# Reading a nanobody's grip on a DUF6907 domain

A single tryptophan, set in a strand and flanked by acidic loops, is the landmark of this site. The target is a DUF6907 domain-containing protein from Streptomyces, and the binder is a nanobody that reaches it through all three of its CDR loops. No bench measurement stands behind any of this: structures are predicted, and each effect is called from a structure prediction model's own score for the interface. Whether any of these designs really binds is unknown.

Target sequence: MQNNVPPPCARLDGQCTGEHCGDRGDPREPIHHGPEHGLNVSFADHPLIPFQLTQWEDEQPRLTVYAGRVWPDLTVAQVDELLVAFDQYTGALRVAREHLARAAAEDDAGRFVARHFPQISAFLTSEREREAGR

Starting nanobody: EVQLVESGGGLVQPGGSLRLSCVGSGRISNFIATGWYRQAPGQEPEFLARIRRSGKIIYADSVKGRFTISRDLAKSTVYLQMDYLKPEDTAVYYCNALLPGTFKEAWGQGTQVTVSS

Structure prediction before any mutation:
């Protein structure tokens, strides 16, 4: 409550940071994103091959993977560090894949209800927003 | 640090055309979205067009059919083709990008477009 933590956001299977959605986002084109993950090594200033879950509100959720830079020449010790980082990266990617799959399924279900039962969808959306606001 | 530089503005007669360019530092293929806004004196900025990383394009209704956004990823450049220009299109035109990771916005310094007889 005292640390300027963004309010919770249920998008992206609970992975949305809340930093750029709701009152903190652009109401003309809202977008959700999860935390950034990547290969974290001491010899790079930024994570290599970074990724994060993303979703424009009018689209399906996606995993966004950013293009990497030219890799430096590595020593044996730096290769050993990179191998450890890859293990952690692969783990994070598997977790992100599971979140993406659940978020996509939830989004598909919501779009089906909105298309086929618009009165019910509007009511349910209104009730969730009212209850989340409290 | 990301920098965006617009060019291609100027004076044009009503009914004319201009093509604006926005060159971004680094590779724009990593940007979440890149787009164009304009601001006339005493008015709030107006969204015009956006191209998302996926290539999906969104236009404001006020310019649909007259303005076309495109990009050349190899040149790290986003374009705005403006046709059938009207005096109401007179404004400073800004390039904007939504950046990877942090999702912070980057803005260019703007280029003046004046449509006048």
């Amino acid at each position: 409550m005292q640390n300027n933590v963004p309010p919770p956001c249920a998008r992206l299977d609970g992975q949305c940071t809340g930093e750029h959605c709701g009152d903190r986002g652009d109401p003309r084109e809202p977008i959700h994103h999860g935390p950034e993950h990547g290969l974290n090594v001491s010899f790079a200033d930024h994570p290599l091959i970074p990724f994060q879950l993303t979703q424009w509100e009018d689209e399906q959720p996606r995993l966004t993977v950013y293009a990497g830079r030219v890799w430096p020449d590595l020593t044996v010790a730096q290769v050993d560090e990179l191998l450890v980082a890859f293990d952690q990266y692969t783990g994070a990617l598997r977790v992100a894949r599971e979140h993406l799959a659940r978020a996509a399924a939830e989004d598909d279900a919501g779009r089906f209800v909105a298309r086929h039962f618009p009165q019910i969808s509007a009511f349910l959306t209104s009730e969730r927003e009212r209850e989340a606001g409290r | 640090e990301v920098q965006l530089v617009e060019s291609g503005g100027g004076l044009v007669q009503p009914g004319g055309s201009l093509r604006l360019s926005c060159v971004g530092s680094g590779r724009i293929s990593n940007f979440i979205a890149t787009g164009w806004y304009r601001q006339a004196p005493g008015q709030e900025p107006e969204f015009l067009a956006r191209i998302r990383r996926s290539g999906k394009i969104i236009y404001a209704d006020s310019v649909k059919g007259r303005f076309t956004i495109s990009r050349d990823l190899a040149k790290s450049t986003v374009y705005l083709q403006m046709d059938y220009l009207k005096p109401e299109d007179t404004a400073v035109y800004y390039c904007n990008a939504l950046l990877p990771g942090t999702f912070k916005e980057a803005w260019g310094q703007g280029t003046q477009v004046t449509v006048s007889s």

Residues are counted sequentially along each chain, not by an antibody scheme. The tryptophan is the target's W56. In the starting model, the binder's I32 and A33 (CDR1) and R52 (CDR2) rest against it. Around it lie the target's acidic E29, D58 and E59, its aromatic Y66, and a strand patch including H20, I31, H33, Q52 and T54.

In each round, one or more substitutions are made on the incumbent, the best design so far. Try to guess each result before reading the answer.

## The CDR3 aromatic and its neighbours

Q: The starting design is the incumbent. What does K56H + F103T, one change in CDR2 and one in CDR3, do to it?

A: The modelled interface deteriorates sharply, and the incumbent stays. Before the change, K56 forms a salt bridge with the target's D58, while F103 lies across H20, I31, H33, Q52 and T54. The variant's pose is too uncertain to show what replaces these contacts. Threonine is probably too small to cover what phenylalanine covers, though the two changes can't be separated.

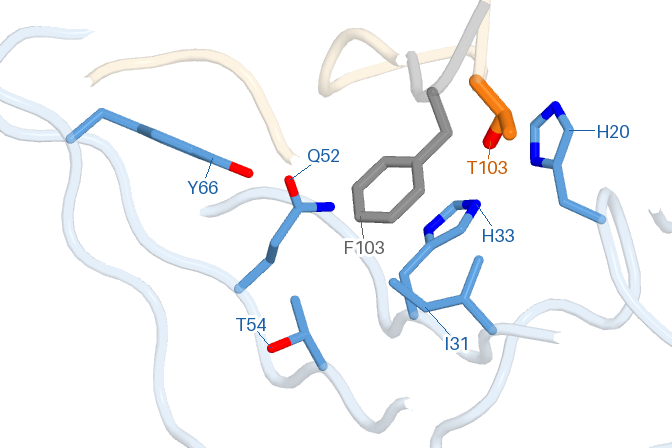
F103T laid onto the earlier design's pose, with the old side chain gray, the new one orange, and target residues including H20, I31, H33 and Q52 in blue. These views use one predicted model apiece and draw its polar contacts as dashes; the text follows the consensus of the predictions, so the two can differ.

Q: Next comes N30G + F31N + L99V + K104R, two substitutions in CDR1 and two in CDR3. Which way does the prediction move?

A: The variant is predicted to bind worse, so none of the four is kept. In the incumbent, N30 rests on the target's Y66 and A67, and its side chain hydrogen-bonds to the backbone of A67. The other three residues have no steady contact. Glycine has no side chain to lay on Y66, which may contribute, but the new pose isn't reliable enough to confirm it.

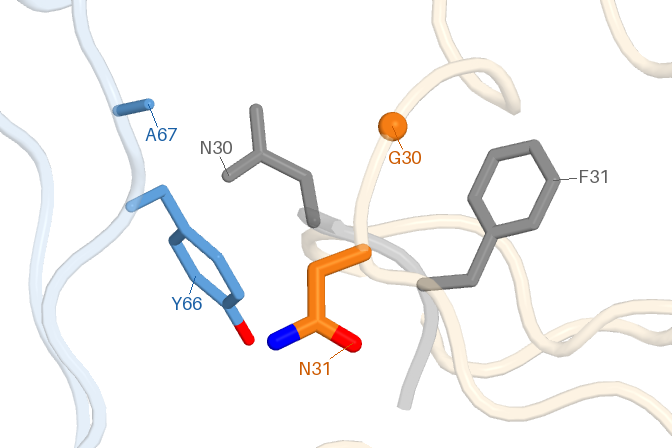
N30G and F31N laid onto the earlier design's pose, beside the target's Y66 and A67.

Q: Larger side chains arrive in all three loops with N30Y + I58Y + T102N + F103W. What is the effect?

A: Predicted affinity decreases, and the incumbent stands. I58 had been resting on the target's E29, and the backbone of T102 had been hydrogen-bonding to H20, alongside the N30 and F103 contacts already described. The new arrangement can't be read with confidence. One possibility is that tryptophan is too bulky for the place phenylalanine occupies.

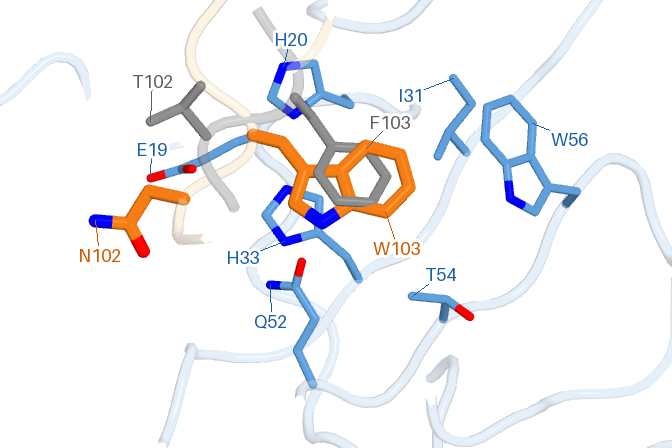
F103W and T102N near the target's H20, I31, H33, Q52, T54 and W56.

Q: R53I + F103Y pairs a CDR2 change with a much milder one in CDR3. How does it fare?

A: Predicted binding is reduced, and both substitutions are dropped. R53 starts out against the target's T64, with its side chain hydrogen-bonded to the backbone of V65. Isoleucine cannot make that hydrogen bond, which is a plausible cost. Tyrosine's added hydroxyl may matter too; the pair doesn't say which, and the modelled pose is unclear.

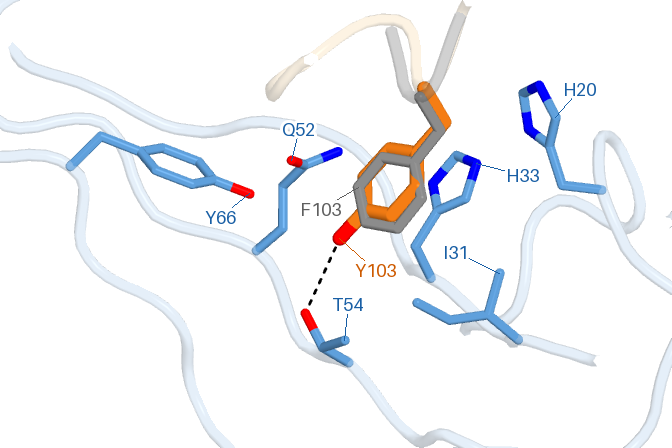
F103Y near the target's H20, I31, H33, Q52, T54 and Y66.

Q: What follows from N30I + R53Y + K56V + F103H, which touches every CDR?

A: The change is expected to reduce affinity by a large margin, so the incumbent is untouched. All four positions hold target contacts beforehand: N30 at Y66 and A67, R53 at T64 and V65, K56 at D58, and F103 on the strand patch. Valine carries no charge to attract D58, one likely loss among several. No trustworthy pose shows the rest.

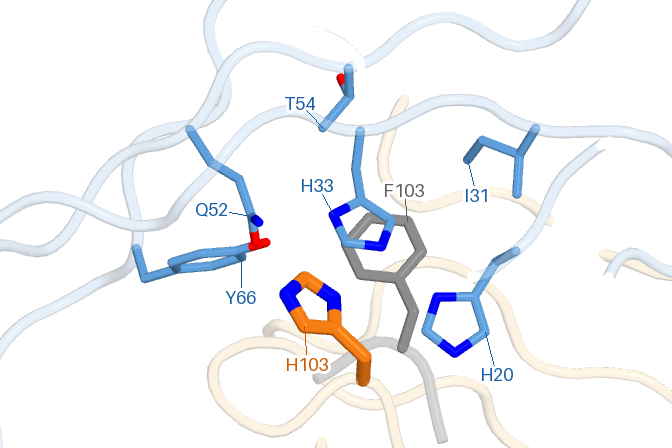
F103H laid onto the earlier design's pose, near the target's H20, I31, H33, Q52, T54 and Y66.

## The start of CDR1 and the arginines of CDR2

Q: S29N is a single substitution in CDR1. Does it shift the prediction?

A: Predicted binding is essentially unchanged, and the incumbent is kept. Neither serine nor asparagine makes steady contact with the target here. That fits the flat result: swapping one small polar residue for another away from the contacts should matter little.

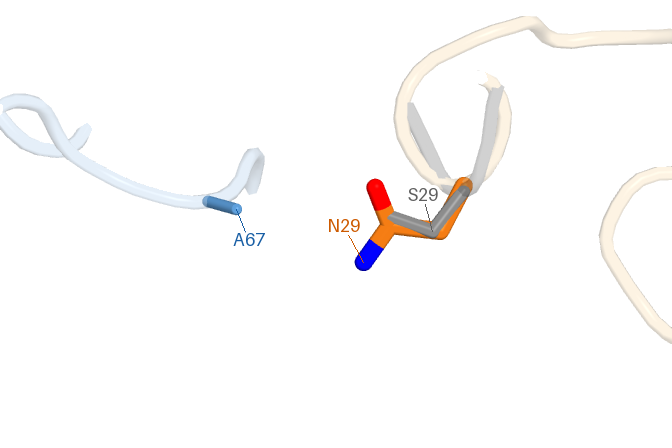
S29N, with the target's A67 drawn.

Q: I32L + R52K + R53E + K56S alters one CDR1 residue and three basic CDR2 residues. What happens?

A: The modelled interface deteriorates, and the incumbent remains. I32 had been resting on the target's W56 and Y66. R52 had been bridging to E29, D58 and E59 while lying on W56, and K56 had been paired with D58. The set removes positive charge and adds a negative one at position 53, which probably suits this acidic region poorly. The pose is too doubtful to assign shares.

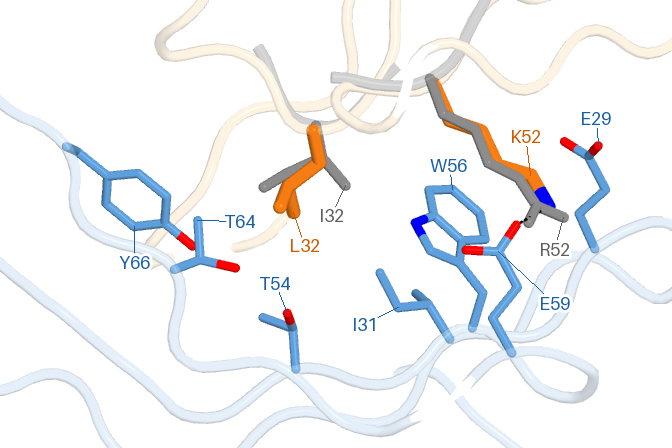
R52K and I32L near the target's E29, I31, W56, E59 and Y66.

## The CDR3 backbone beside the strands

Q: With R53K + L98I + G101K + F103V, three of the four substitutions fall in CDR3. What is the verdict?

A: It is predicted to bind much worse, and nothing is carried forward. G101 begins with a backbone hydrogen bond to the target's Q52, and L98 only grazes I31 and W56. Valine is smaller than phenylalanine and has no ring, so it probably covers the strand patch less well. The blurred pose leaves the other three changes unjudged.

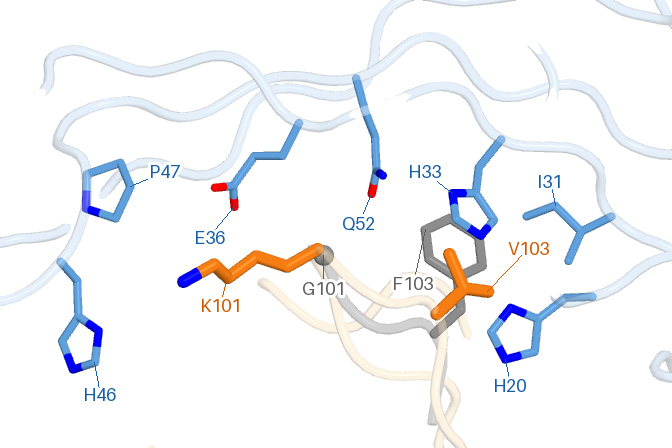
F103V and G101K near the target's H20, I31, H33, E36 and Q52.

Q: I32F + R53L + G101R + F103T brings in both larger and smaller side chains. Where does this leave predicted affinity?

A: Predicted affinity decreases strongly, and the incumbent holds. The contacts at risk are I32 on W56 and Y66, R53 at T64 and V65, the G101 backbone bond to Q52, and the F103 patch. A long charged side chain where glycine has none may disturb that backbone bond. This is only an inference, since the new contacts cannot be made out.

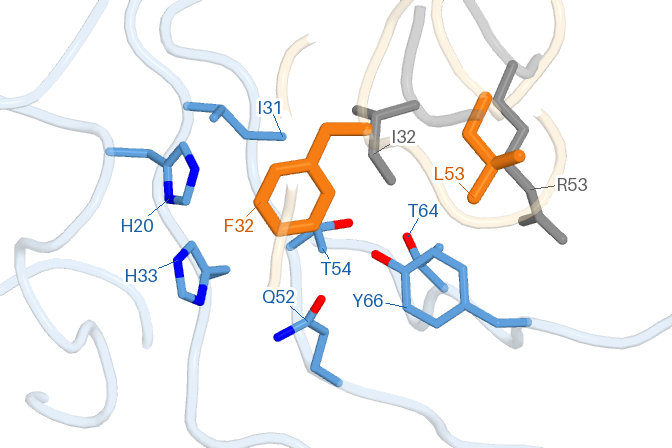
I32F and R53L near the target's H20, I31, Q52, T54, T64 and Y66.

Q: I58P + P100I + T102Q + F103Y removes one proline and introduces another. What does the model say?

A: The modelled interface is much worse, and all four are discarded. Originally I58 meets the target's E29, P100 meets Y66, and the backbone of T102 bonds to H20. Proline at 58 restricts the backbone and could unsettle CDR2. With no dependable pose and four changes together, the cause stays open.

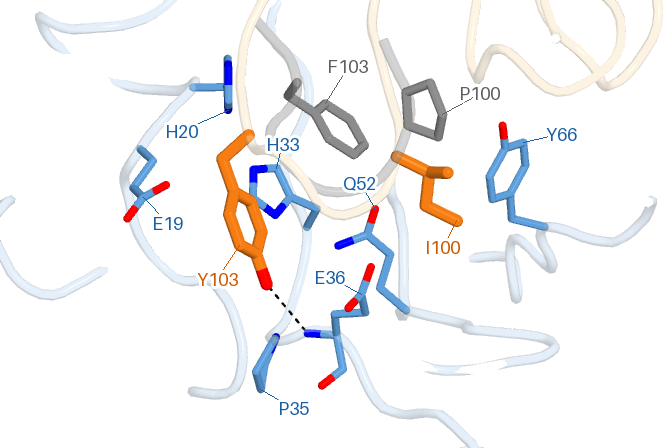
F103Y and P100I near the target's H20, H33, E36, Q52 and Y66.

## The charged rim of CDR2

Q: S54R + I58L places a new charge on CDR2 and reshapes a greasy side chain. Which way does it go?

A: Predicted binding is improved, and both substitutions enter the incumbent. S54 had no steady contact; R54 forms a salt bridge with the target's E59, although it also lies against R62, which carries the same charge. L58 keeps the contact with E29. Meanwhile R50 no longer rests on E29 and comes close to R28, another like charge. The new salt bridge is a reasonable explanation, but I58L was never tested apart from it.

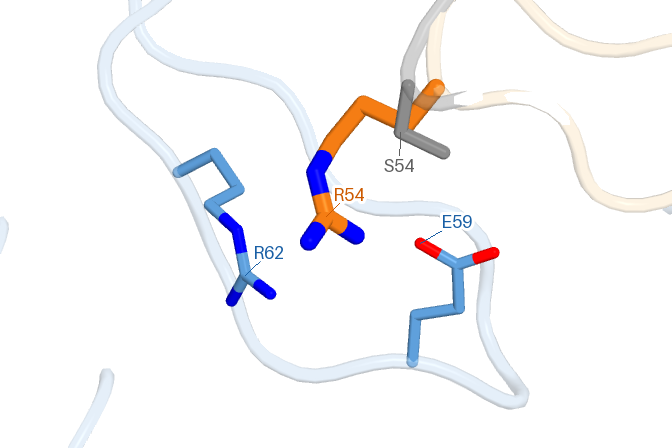
S54R near the target's E59 and R62.

## The aromatic corner around Y66

Q: On that updated incumbent, R27S + N30Q + P100F + K104R changes two residues in CDR1 and two in CDR3. What results?

A: The modelled interface improves, and all four are carried forward. F100 now reaches the target's E36, P50, F51, Q52, T64 and Y66, where P100 met only Y66. Q30 stays on Y66 but gives up A67, S27 merely brushes Y66 and G68 where R27 had rested on A67, I32 lets go of Y66, and R104 loses a marginal touch on H20. The large aromatic ring at 100 probably helps, though the round doesn't isolate it.

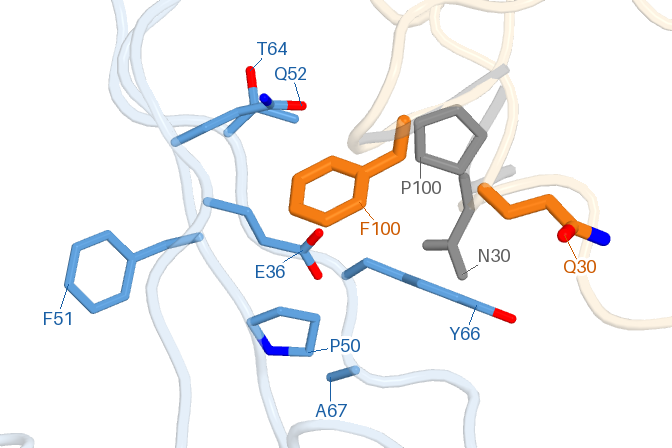
P100F and N30Q near the target's E36, P50, F51, Q52, T64, Y66 and A67.

## The tryptophan and the acids around it

Q: I32F + L98R puts a ring in CDR1 and a charge in CDR3. Is the incumbent replaced?

A: No: predicted binding is greatly reduced. Yet F32 touches more of the target than I32 did, adding I31, T54 and T64 to W56. R98 gives up the light touch on I31 and W56 for one on H20. F103 gains a backbone hydrogen bond to H20 but loses T54, and F100 loses E36. Charge replacing a greasy side chain near I31 and W56 may be costly, but the contacts alone don't settle it.

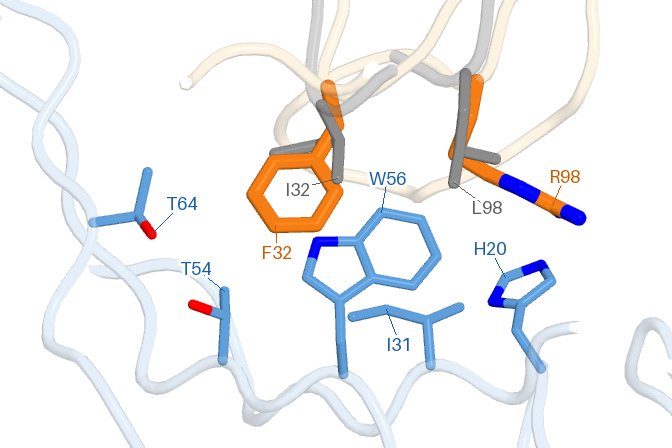
I32F and L98R near the target's H20, I31, T54, W56 and T64.

Q: R52K stands alone, keeping the positive charge in CDR2. How much does the exchange matter?

A: A great deal: it is predicted to bind far worse, and the incumbent keeps its arginine. K52 still rests on W56 and pairs with E29 and E59, but its salt bridge with D58 is gone. Elsewhere, T102 loses its backbone bond to H20 and F103 its contact with T54. Arginine's broader charged group probably serves several acids better than lysine's single amine.

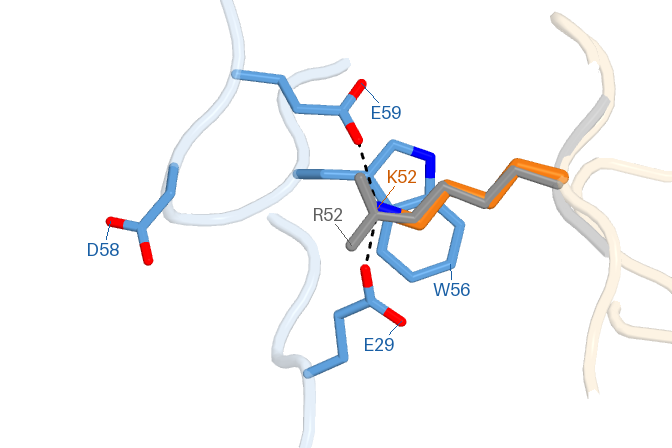
R52K near the target's E29, W56, D58 and E59.

## The CDR1 contact with Y66

Q: Q30F alone swaps a polar side chain for an aromatic one in CDR1. What is the outcome?

A: It is expected to enhance affinity, and F30 joins the incumbent. Both side chains rest on the target's Y66, so the partner doesn't change, and T102 even loses its backbone hydrogen bond to H20. The likely gain is in character: an aromatic ring suits a tyrosine's ring better than a polar amide does.

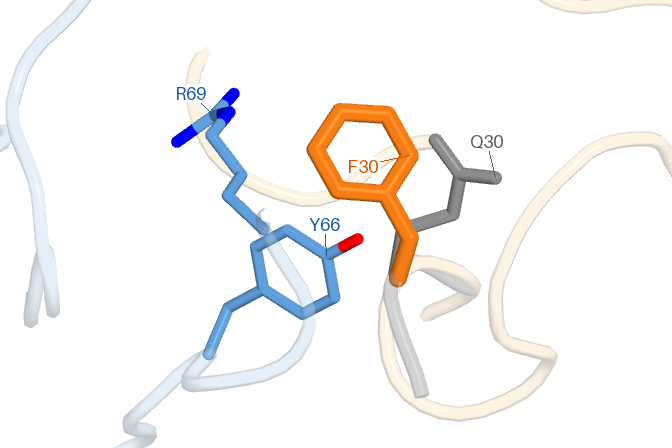
Q30F near the target's Y66 and R69.

This last incumbent is the best design overall. It carries R27S, N30F, S54R, I58L, P100F and K104R relative to the start and is predicted to bind far better, with moderate confidence in the modelled interface.

Best design: EVQLVESGGGLVQPGGSLRLSCVGSGSISFFIATGWYRQAPGQEPEFLARIRRRGKILYADSVKGRFTISRDLAKSTVYLQMDYLKPEDTAVYYCNALLFGTFREAWGQGTQVTVSS

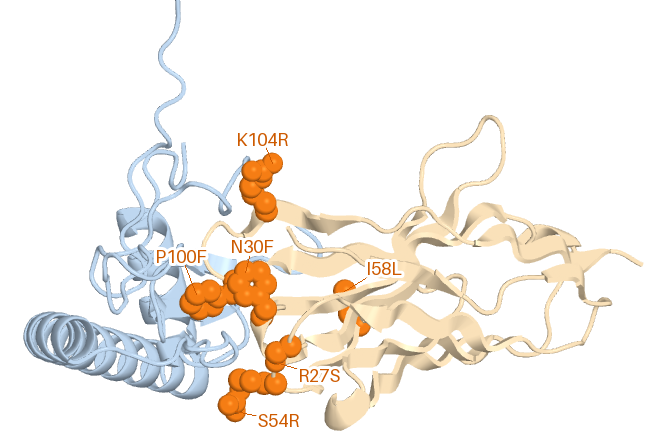
The whole complex, with the target pale blue, the binder pale orange, and the side chains that differ from the start as orange spheres.

## What this target wants from a binder

The predictions favor arginine at 52, where it lies on W56 and answers E29, D58 and E59. This is the firmest lesson, because lysine was tested there alone. Position 30 favors an aromatic resting on Y66: phenylalanine beat glutamine in isolation, while glycine, tyrosine and isoleucine appeared only in losing groups.

Other lessons are softer. Phenylalanine at 103 covers the patch from H20 to T54, and every round replacing it with threonine, tryptophan, tyrosine, histidine or valine lost, always with other changes present. Phenylalanine at 100 arrived in a winning group and makes broad contact; isoleucine there sat in a losing one. Keeping R53, K56, G101 and a greasy, uncharged residue at 32 and 98 is the cautious choice, since every round altering them lost, though none tested them singly.

At 54 and 58, arginine and leucine won together. The best model no longer shows R54 paired with E59, only close to R62, so that salt bridge is a tentative lesson. What to avoid, on these predictions, is acidic charge facing E29, D58 and E59, more positive charge crowding R28 or R62, and small or polar replacements for the aromatic at 103.